Biochemist: The target is a cyclic phosphodiesterase-like protein from Candidatus Woesebacteria: MEKAYSLWITPNGEAKATLDSSVKDLSAKFHGPTFEPHMTLLGPIYGEIDEIVAKAGLLAKQIKPFQVSLGQIDFSTTYFQCVFVRVQTGTSLLTARSFAQKTFNDTTVFMPHISLYYGNDDIGQRKNIAKSINLPRLEFLADKIIVTPATQNPQEWEHLAEIPLGA

The starting nanobody, numbered sequentially along its chain, is: QVQLVESGGGLVQAEGSLRLSCLVSGDVSIKLLMGWYRQAPGKQREFVARISASGTTKYADSVRGRFTISKDNSKKTLYLQMGSLQPEDTAVYYCRLVRSDDYWGQGTQVTVSS

The predicted pose of the binder on its target:
Amino acid sequence: MEKAYSLWITPNGEAKATLDSSVKDLSAKFHGPTFEPHMTLLGPIYGEIDEIVAKAGLLAKQIKPFQVSLGQIDFSTTYFQCVFVRVQTGTSLLTARSFAQKTFNDTTVFMPHISLYYGNDDIGQRKNIAKSINLPRLEFLADKIIVTPATQNPQEWEHLAEIPLGA
Amino acid sequence: QVQLVESGGGLVQAEGSLRLSCLVSGDVSIKLLMGWYRQAPGKQREFVARISASGTTKYADSVRGRFTISKDNSKKTLYLQMGSLQPEDTAVYYCRLVRSDDYWGQGTQVTVSS
Repeated sequence: MEKAYSLWITPNGEAKATLDSSVKDLSAKFHGPTFEPHMTLLGPIYGEIDEIVAKAGLLAKQIKPFQVSLGQIDFSTTYFQCVFVRVQTGTSLLTARSFAQKTFNDTTVFMPHISLYYGNDDIGQRKNIAKSINLPRLEFLADKIIVTPATQNPQEWEHLAEIPLGA
Repeated sequence: QVQLVESGGGLVQAEGSLRLSCLVSGDVSIKLLMGWYRQAPGKQREFVARISASGTTKYADSVRGRFTISKDNSKKTLYLQMGSLQPEDTAVYYCRLVRSDDYWGQGTQVTVSS
């Protein structure tokens, strides 16, 4: 199998602290893993890491730092889209996604979100977990792209490169 | 502008040790994917070692256990500690910083005599 990677936008400041706490609290209460909160800008991307990092650098030059605002808590049906907070779509975010798709010849649908909990819970339990979450209104400045391994084990999601936007 | 300058190469007897340094200058973070490559006479450039932004390392099978890659973010310097050197390690060693403009140093010669 060819190795895969993801491009992340990560929260910072108070937004990161709040999201970290939410992930930890949900993991303790509902027995899912802990992991670094992130929004996947694009992934999985298959290929050689050196080439992917180089292309991510070209992509990052095209994107100015931009504001990210979080929306409602929601849930879905897969392990990695289980319970999450939606990222509000704006021109800057959609433009960044469009540049990423062009850079890597991607045509997949974009559903921007930051996961809070991963699991195989049934829909009823996912709904209950989602209802238990009360996040304040969160926002942060997206200022870099993180390249990570796109594996099934969150403990492997190290930062391979941290690439400043607009640089 | 960004420049990578290798140093620390030289002539060493088999089983000896050397430490290579790669100083990165210019307006660039080294929280990027960085590595060492080498090219022996008549051969193509080959991978030696790589270190990620978070510090995770990878080595070519031929050097695992003998070489250690590391970096010092405050000094913007990449290192390669080479131990148990063999004549087959003789090569020009290049440091690399992977970015949109993929940067390479000019190389430093390592010669291991039997």

Structural biologist: All the structures and outcomes here are computed predictions rather than measurements.

Biochemist: If the S29T/V98I variant were built, would it be expected to beat the starting design at binding the target?

Structural biologist: Most likely, yes, so it becomes the current lead. In CDR1, Ser29 has no lasting contact, whereas Thr29 reaches the target's Pro164. In CDR3, Ile98 lies against the target's helix at Asp50 and Val53, as valine does. Each adds a carbon that may improve the fit, but their contributions can't be separated.

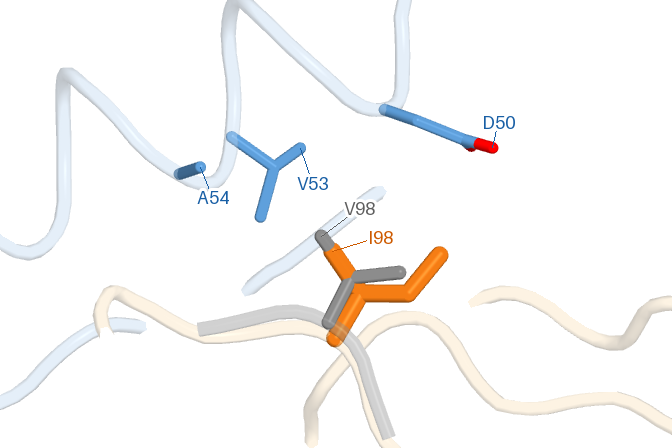
V98I beside Asp50, Val53 and Ala54, with the old side chain gray, the new one orange and target residues blue. The close-ups each come from a single predicted structure, whose polar contacts are dashed; the text counts only contacts that most of the models share.

Biochemist: Is A53P predicted to be the better binder?

Structural biologist: No, it is predicted far worse, with no reliable placement on the target. Ala53 in CDR2 makes backbone hydrogen bonds with the target's His159 and Leu160. Proline lacks an amide hydrogen and restricts the backbone, which probably disrupts that pairing.

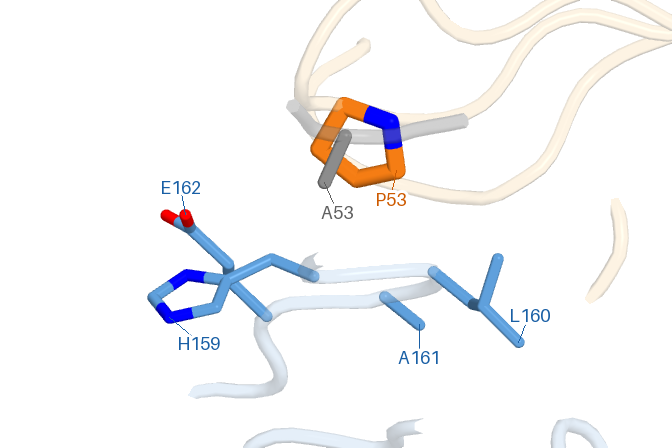
A53P with target residues His159 through Glu162.

Biochemist: Tell me whether T56I raises predicted binding.

Structural biologist: It doesn't; it lowers it. Thr56 in CDR2 hydrogen-bonds to the target's Glu158. Isoleucine still touches that glutamate but has no hydroxyl to offer its carboxylate, the likely cause of the loss.

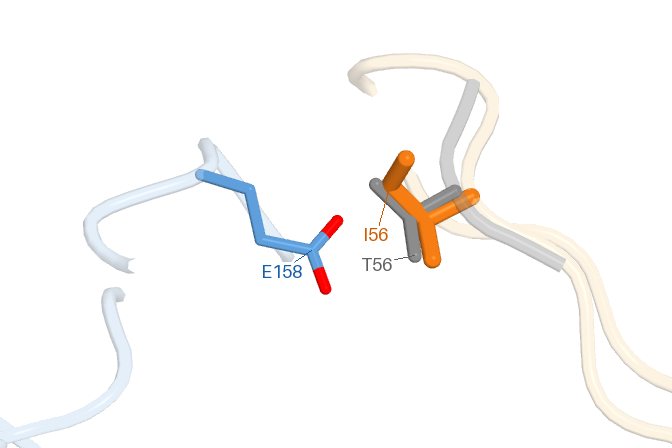
T56I next to the target's Glu158.

Biochemist: Does R50I/S52Q reduce the expected affinity?

Structural biologist: Yes, sharply, and the modelled placement becomes uncertain. In the current lead's CDR2, Arg50 grazes the target's Ile49 and Asp50, while Ser52 hydrogen-bonds to its Glu158 and rests against Leu160. Losing a positive charge near the aspartate could hurt, as could crowding the serine's site.

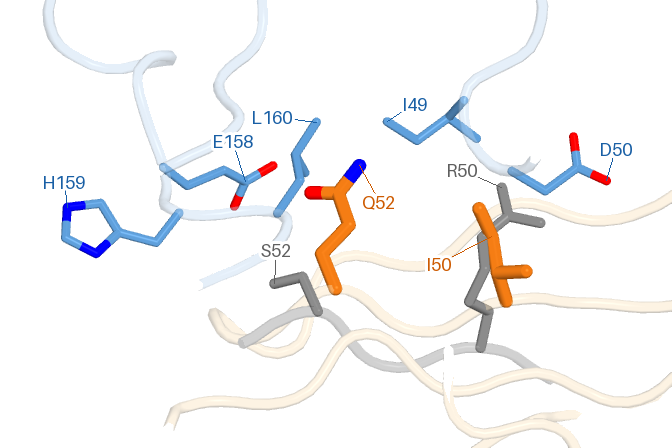
R50I/S52Q with the target's Ile49, Asp50 and Glu158 through Leu160.

Biochemist: Would S52I/R99K be expected to outdo the current lead?

Structural biologist: Probably not; it would fall far short, with no dependable binding arrangement. Isoleucine removes Ser52's hydroxyl, which bonds to the target's Glu158. In CDR3, lysine keeps the positive charge that Arg99 holds near the target's Lys61. I suspect the serine's loss, but neither replacement is isolated.

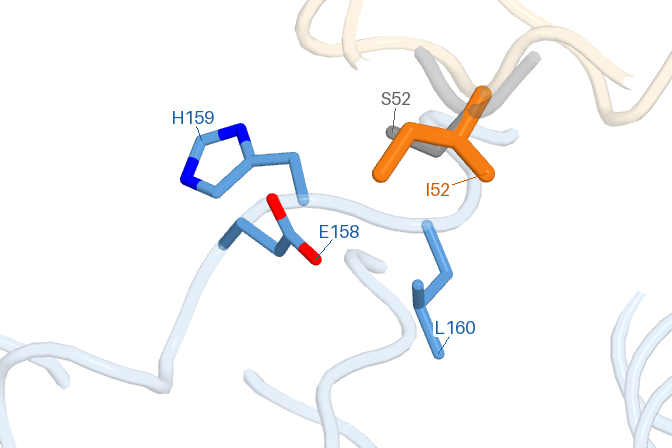
S52I beside the target's Glu158, His159 and Leu160.

Biochemist: Is L32Y predicted to bind better?

Structural biologist: No, it is predicted worse. Leu32 in CDR1 only brushes the target's strand from Leu160 to Ile163. Tyrosine makes firmer contact with Ile163, but the binder's Thr29 loses Pro164. The bulkier ring may shift the loop, trading one contact for another.

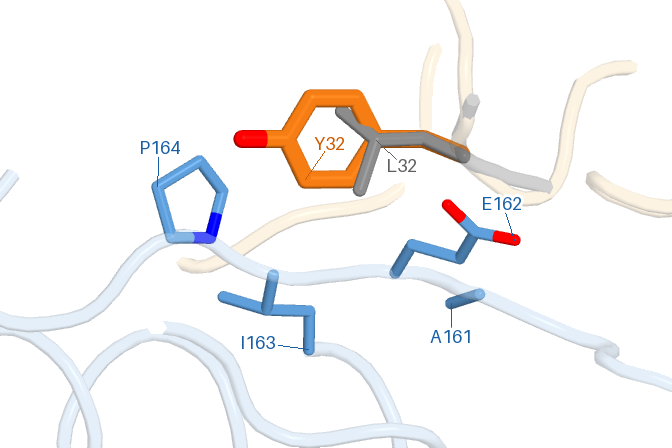
L32Y along the target's Ala161 through Pro164.

Biochemist: Does S100D strengthen binding in the prediction?

Structural biologist: It does, and we carry it forward. Ser100 in CDR3 sits against the target's Gly57, Leu58 and Lys61, hydrogen-bonding to the lysine. Aspartate keeps those neighbors and turns the hydrogen bond into a salt bridge, so charge pairing plausibly explains the gain.

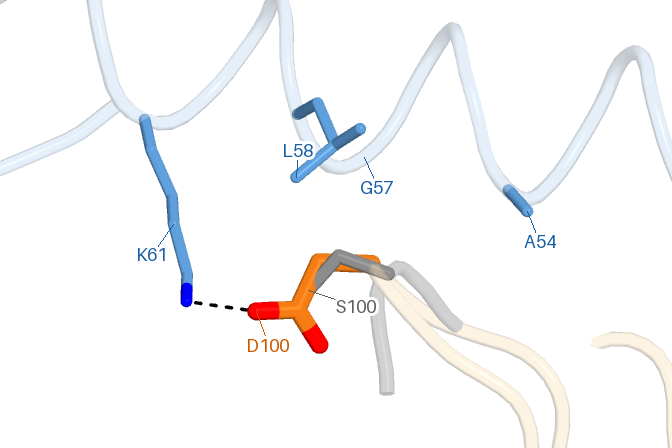
S100D with the target's Ala54, Gly57, Leu58 and Lys61.

Biochemist: Does R99P reduce the modelled affinity?

Structural biologist: Yes, greatly. Proline removes Arg99's like charge near the target's Lys61 and touches its Val53, Ala54, Gly57 and Ile163. However, the binder's Asp100 loses contact with Gly57 and Leu58, and its Thr29 with Pro164. The constrained backbone may reshape CDR3 at its neighbors' expense.

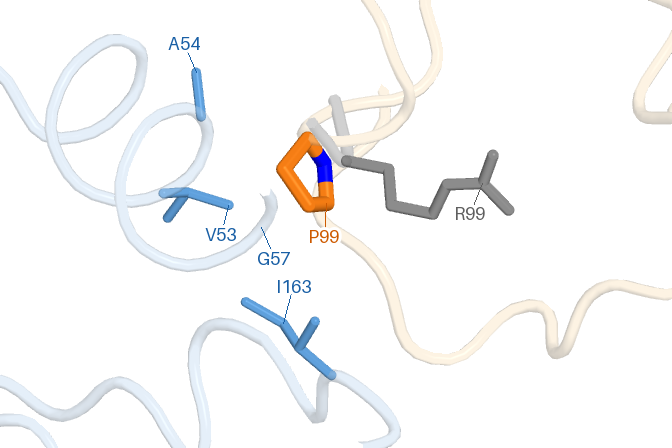
R99P among the target's Val53, Ala54, Gly57 and Ile163.

Biochemist: Suppose L33F/S54Y were made. Would it be expected to beat the current lead?

Structural biologist: Probably not; it would trail badly, and its position on the target is unresolved. Leu33 in CDR1 touches the target's Ile49, and Ser54 in CDR2 bonds to the backbone of the target's His159. Either aromatic ring might be too large for its site.

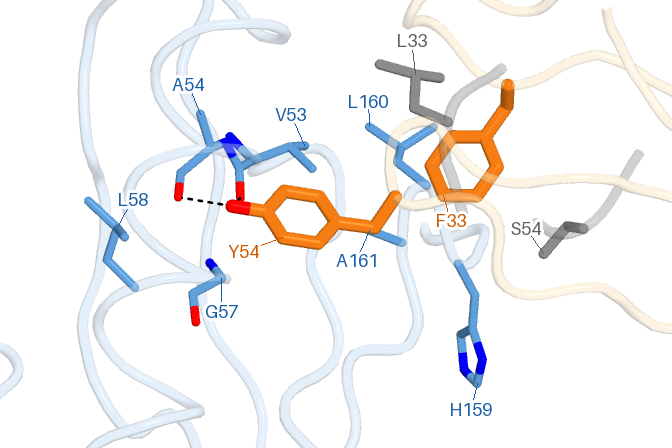
L33F/S54Y with target residues including Val53, Ala54, His159 and Leu160.

Biochemist: Is R96G/R99M predicted to be an improvement?

Structural biologist: No, it is predicted much worse and finds no convincing fit. Methionine removes Arg99's charge near the target's Lys61, but glycine deletes Arg96's salt bridge to the target's Asp50 and may loosen CDR3. That lost bridge is a plausible cause, though the pair can't establish it.

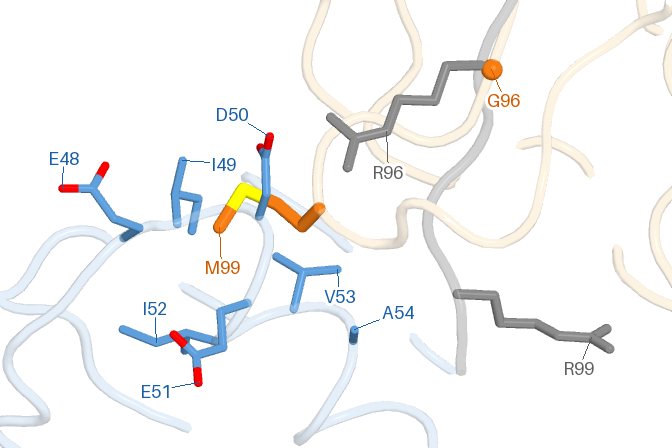
R96G/R99M laid onto the earlier design's pose, near target residues Glu48 through Ala54.

Biochemist: Say whether K31H/I98K raises expected binding.

Structural biologist: It doesn't; it lowers it steeply, leaving no trustworthy model of the complex. Lys31 in CDR1 lies against the target's Glu162 and pairs with its backbone, and histidine would largely give up the complementary charge. Ile98 covers the target's Asp50, Val53 and Ala54, a partly nonpolar patch that may resist lysine. Either could be responsible.

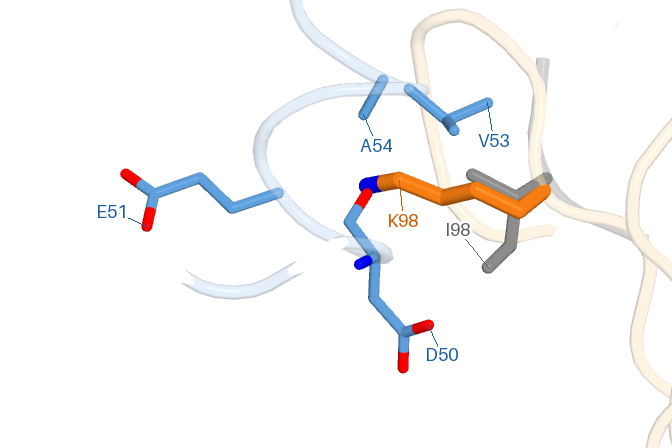
I98K laid onto the earlier design's pose, beside the target's Asp50, Glu51, Val53 and Ala54.

Biochemist: Does R50M on its own reduce predicted affinity?

Structural biologist: Yes, by a wide margin. Arg50 only skims the target's Ile49 and Asp50 in the current lead, and methionine holds no stable contact. So light a touch hardly explains the drop, but the arginine forms a salt bridge with Asp50 in the starting design, suggesting that its charge matters.

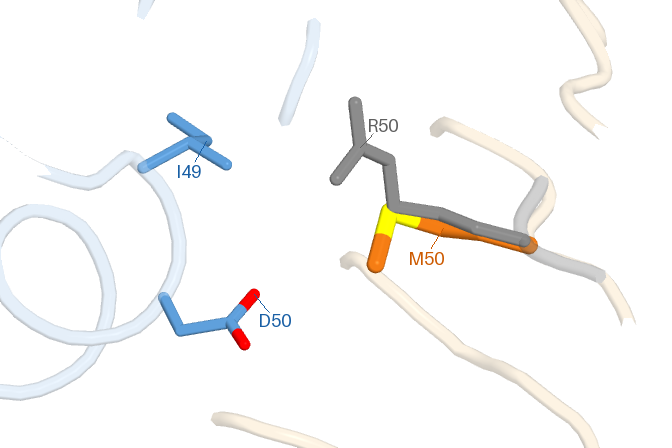
R50M near the target's Ile49 and Asp50.

Biochemist: If R99Y were built, would it be expected to bind better than the current lead?

Structural biologist: Most likely, yes, and it takes over as the current lead. Tyrosine removes the positive charge near the target's Lys61 and settles against its Ile163. The binder's Ser52 also gains a hydrogen bond to the His159 backbone, and its Ala53 reaches Glu162. Since proline also removes the charge and touches Ile163, the benefit probably depends on doing so without distorting the loop.

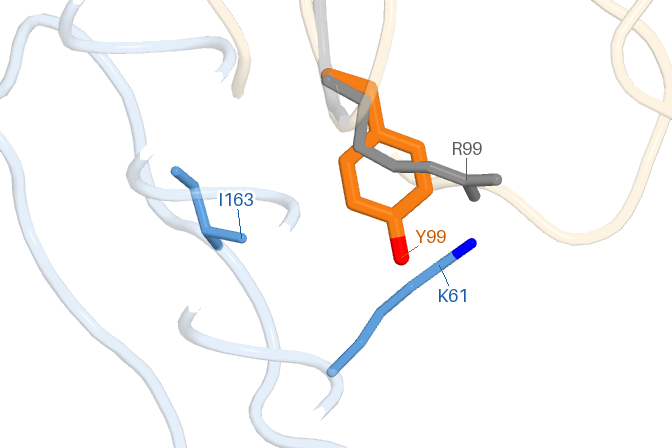
R99Y with the target's Lys61 and Ile163.

Biochemist: Is A53G predicted to be the stronger binder?

Structural biologist: No, it is predicted weaker. Glycine preserves the backbone bonds to the target's His159 and Leu160 but loses alanine's snug contact with His159, Ala161 and Glu162. The binder's Ser54 gains a bond to Glu158, while its Ser52 loses the one to His159. Alanine's methyl probably both fills space and steadies the loop.

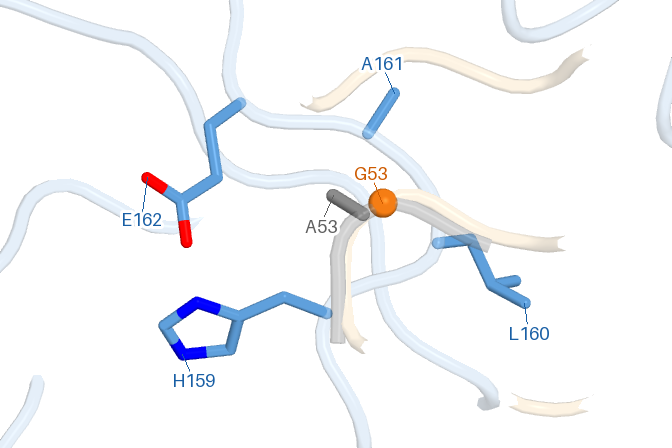
A53G beside target residues His159 through Glu162.

Biochemist: Does M34L raise computed binding?

Structural biologist: It doesn't; predicted binding is essentially flat, so Met34 stays. Neither residue at this CDR1 position keeps contact with the target, consistent with a conservative swap having little effect.

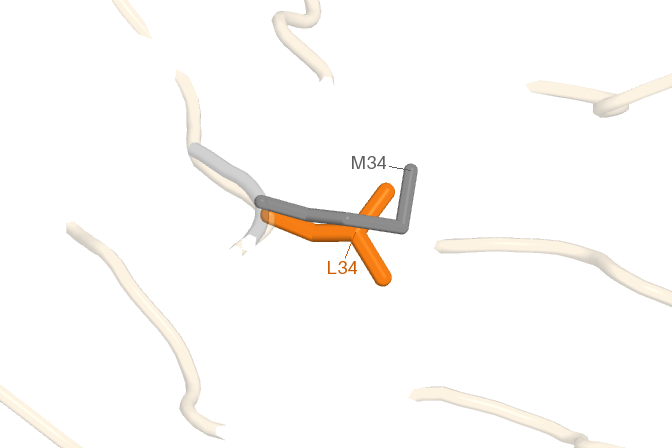
M34L, with no target residue close enough to draw.

Biochemist: Does D101Q reduce the predicted affinity?

Structural biologist: No, it raises it, and the replacement is kept. Asp101 in CDR3 forms a salt bridge with the target's Lys61 in the starting design, but has no persistent contact in the current lead, and neither does glutamine. The binder's Leu32 gains contact with Ile163, while its Ser52 loses the His159 backbone bond. These shifts don't clearly explain the gain.

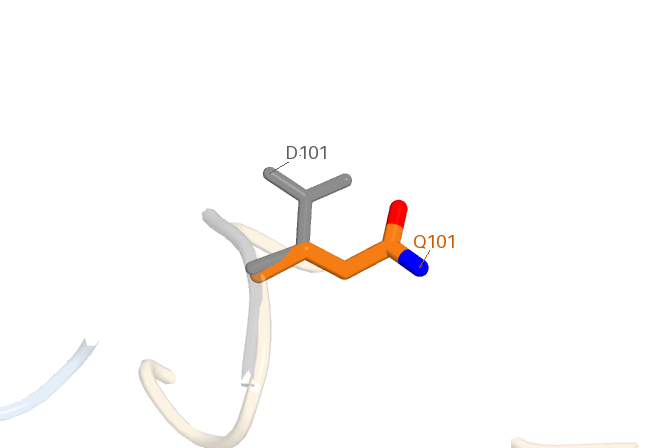
D101Q, with no target residue near enough to show.

Biochemist: Which design comes out best overall?

Structural biologist: The one carrying S29T/V98I/R99Y/S100D/D101Q, predicted to bind far better than the start, with a confidently modelled interface: QVQLVESGGGLVQAEGSLRLSCLVSGDVTIKLLMGWYRQAPGKQREFVARISASGTTKYADSVRGRFTISKDNSKKTLYLQMGSLQPEDTAVYYCRLIYDQDYWGQGTQVTVSS

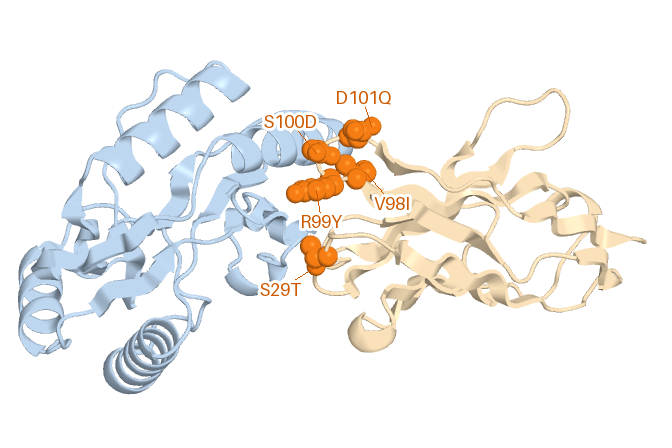
The final complex, with the target pale blue, the binder pale orange and side chains that differ from the start as orange spheres.

Biochemist: What does this target want from a binder?

Structural biologist: The predictions favor gripping both its helix, from Ile49 to Lys61, and its stretch from Glu158 to Pro164. Along the helix they favor complementary charges, with the binder's Arg50 and Arg96 at the target's Asp50, and its Asp100 at Lys61. The binder's nonpolar Leu33 covers Ile49, and its Ile98 covers Val53 and Ala54.

Along the other stretch they favor backbone pairing through the binder's Lys31, Ala53 and Ser54, with small hydroxyl side chains at 52 and 56 for the target's Glu158. The binder's Leu32 and aromatic Tyr99 meet Ile163, and its Thr29 meets Pro164. Neutral glutamine is preferred to aspartate at 101, for unclear reasons.

They argue against proline at binder positions 53 or 99, glycine at 53, tyrosine at 32, isoleucine at 56 and removing Arg50. Bulkier residues at 33, 52 or 54, histidine at 31, glycine at 96 and lysine at 98 also look risky, though that evidence comes only from paired replacements.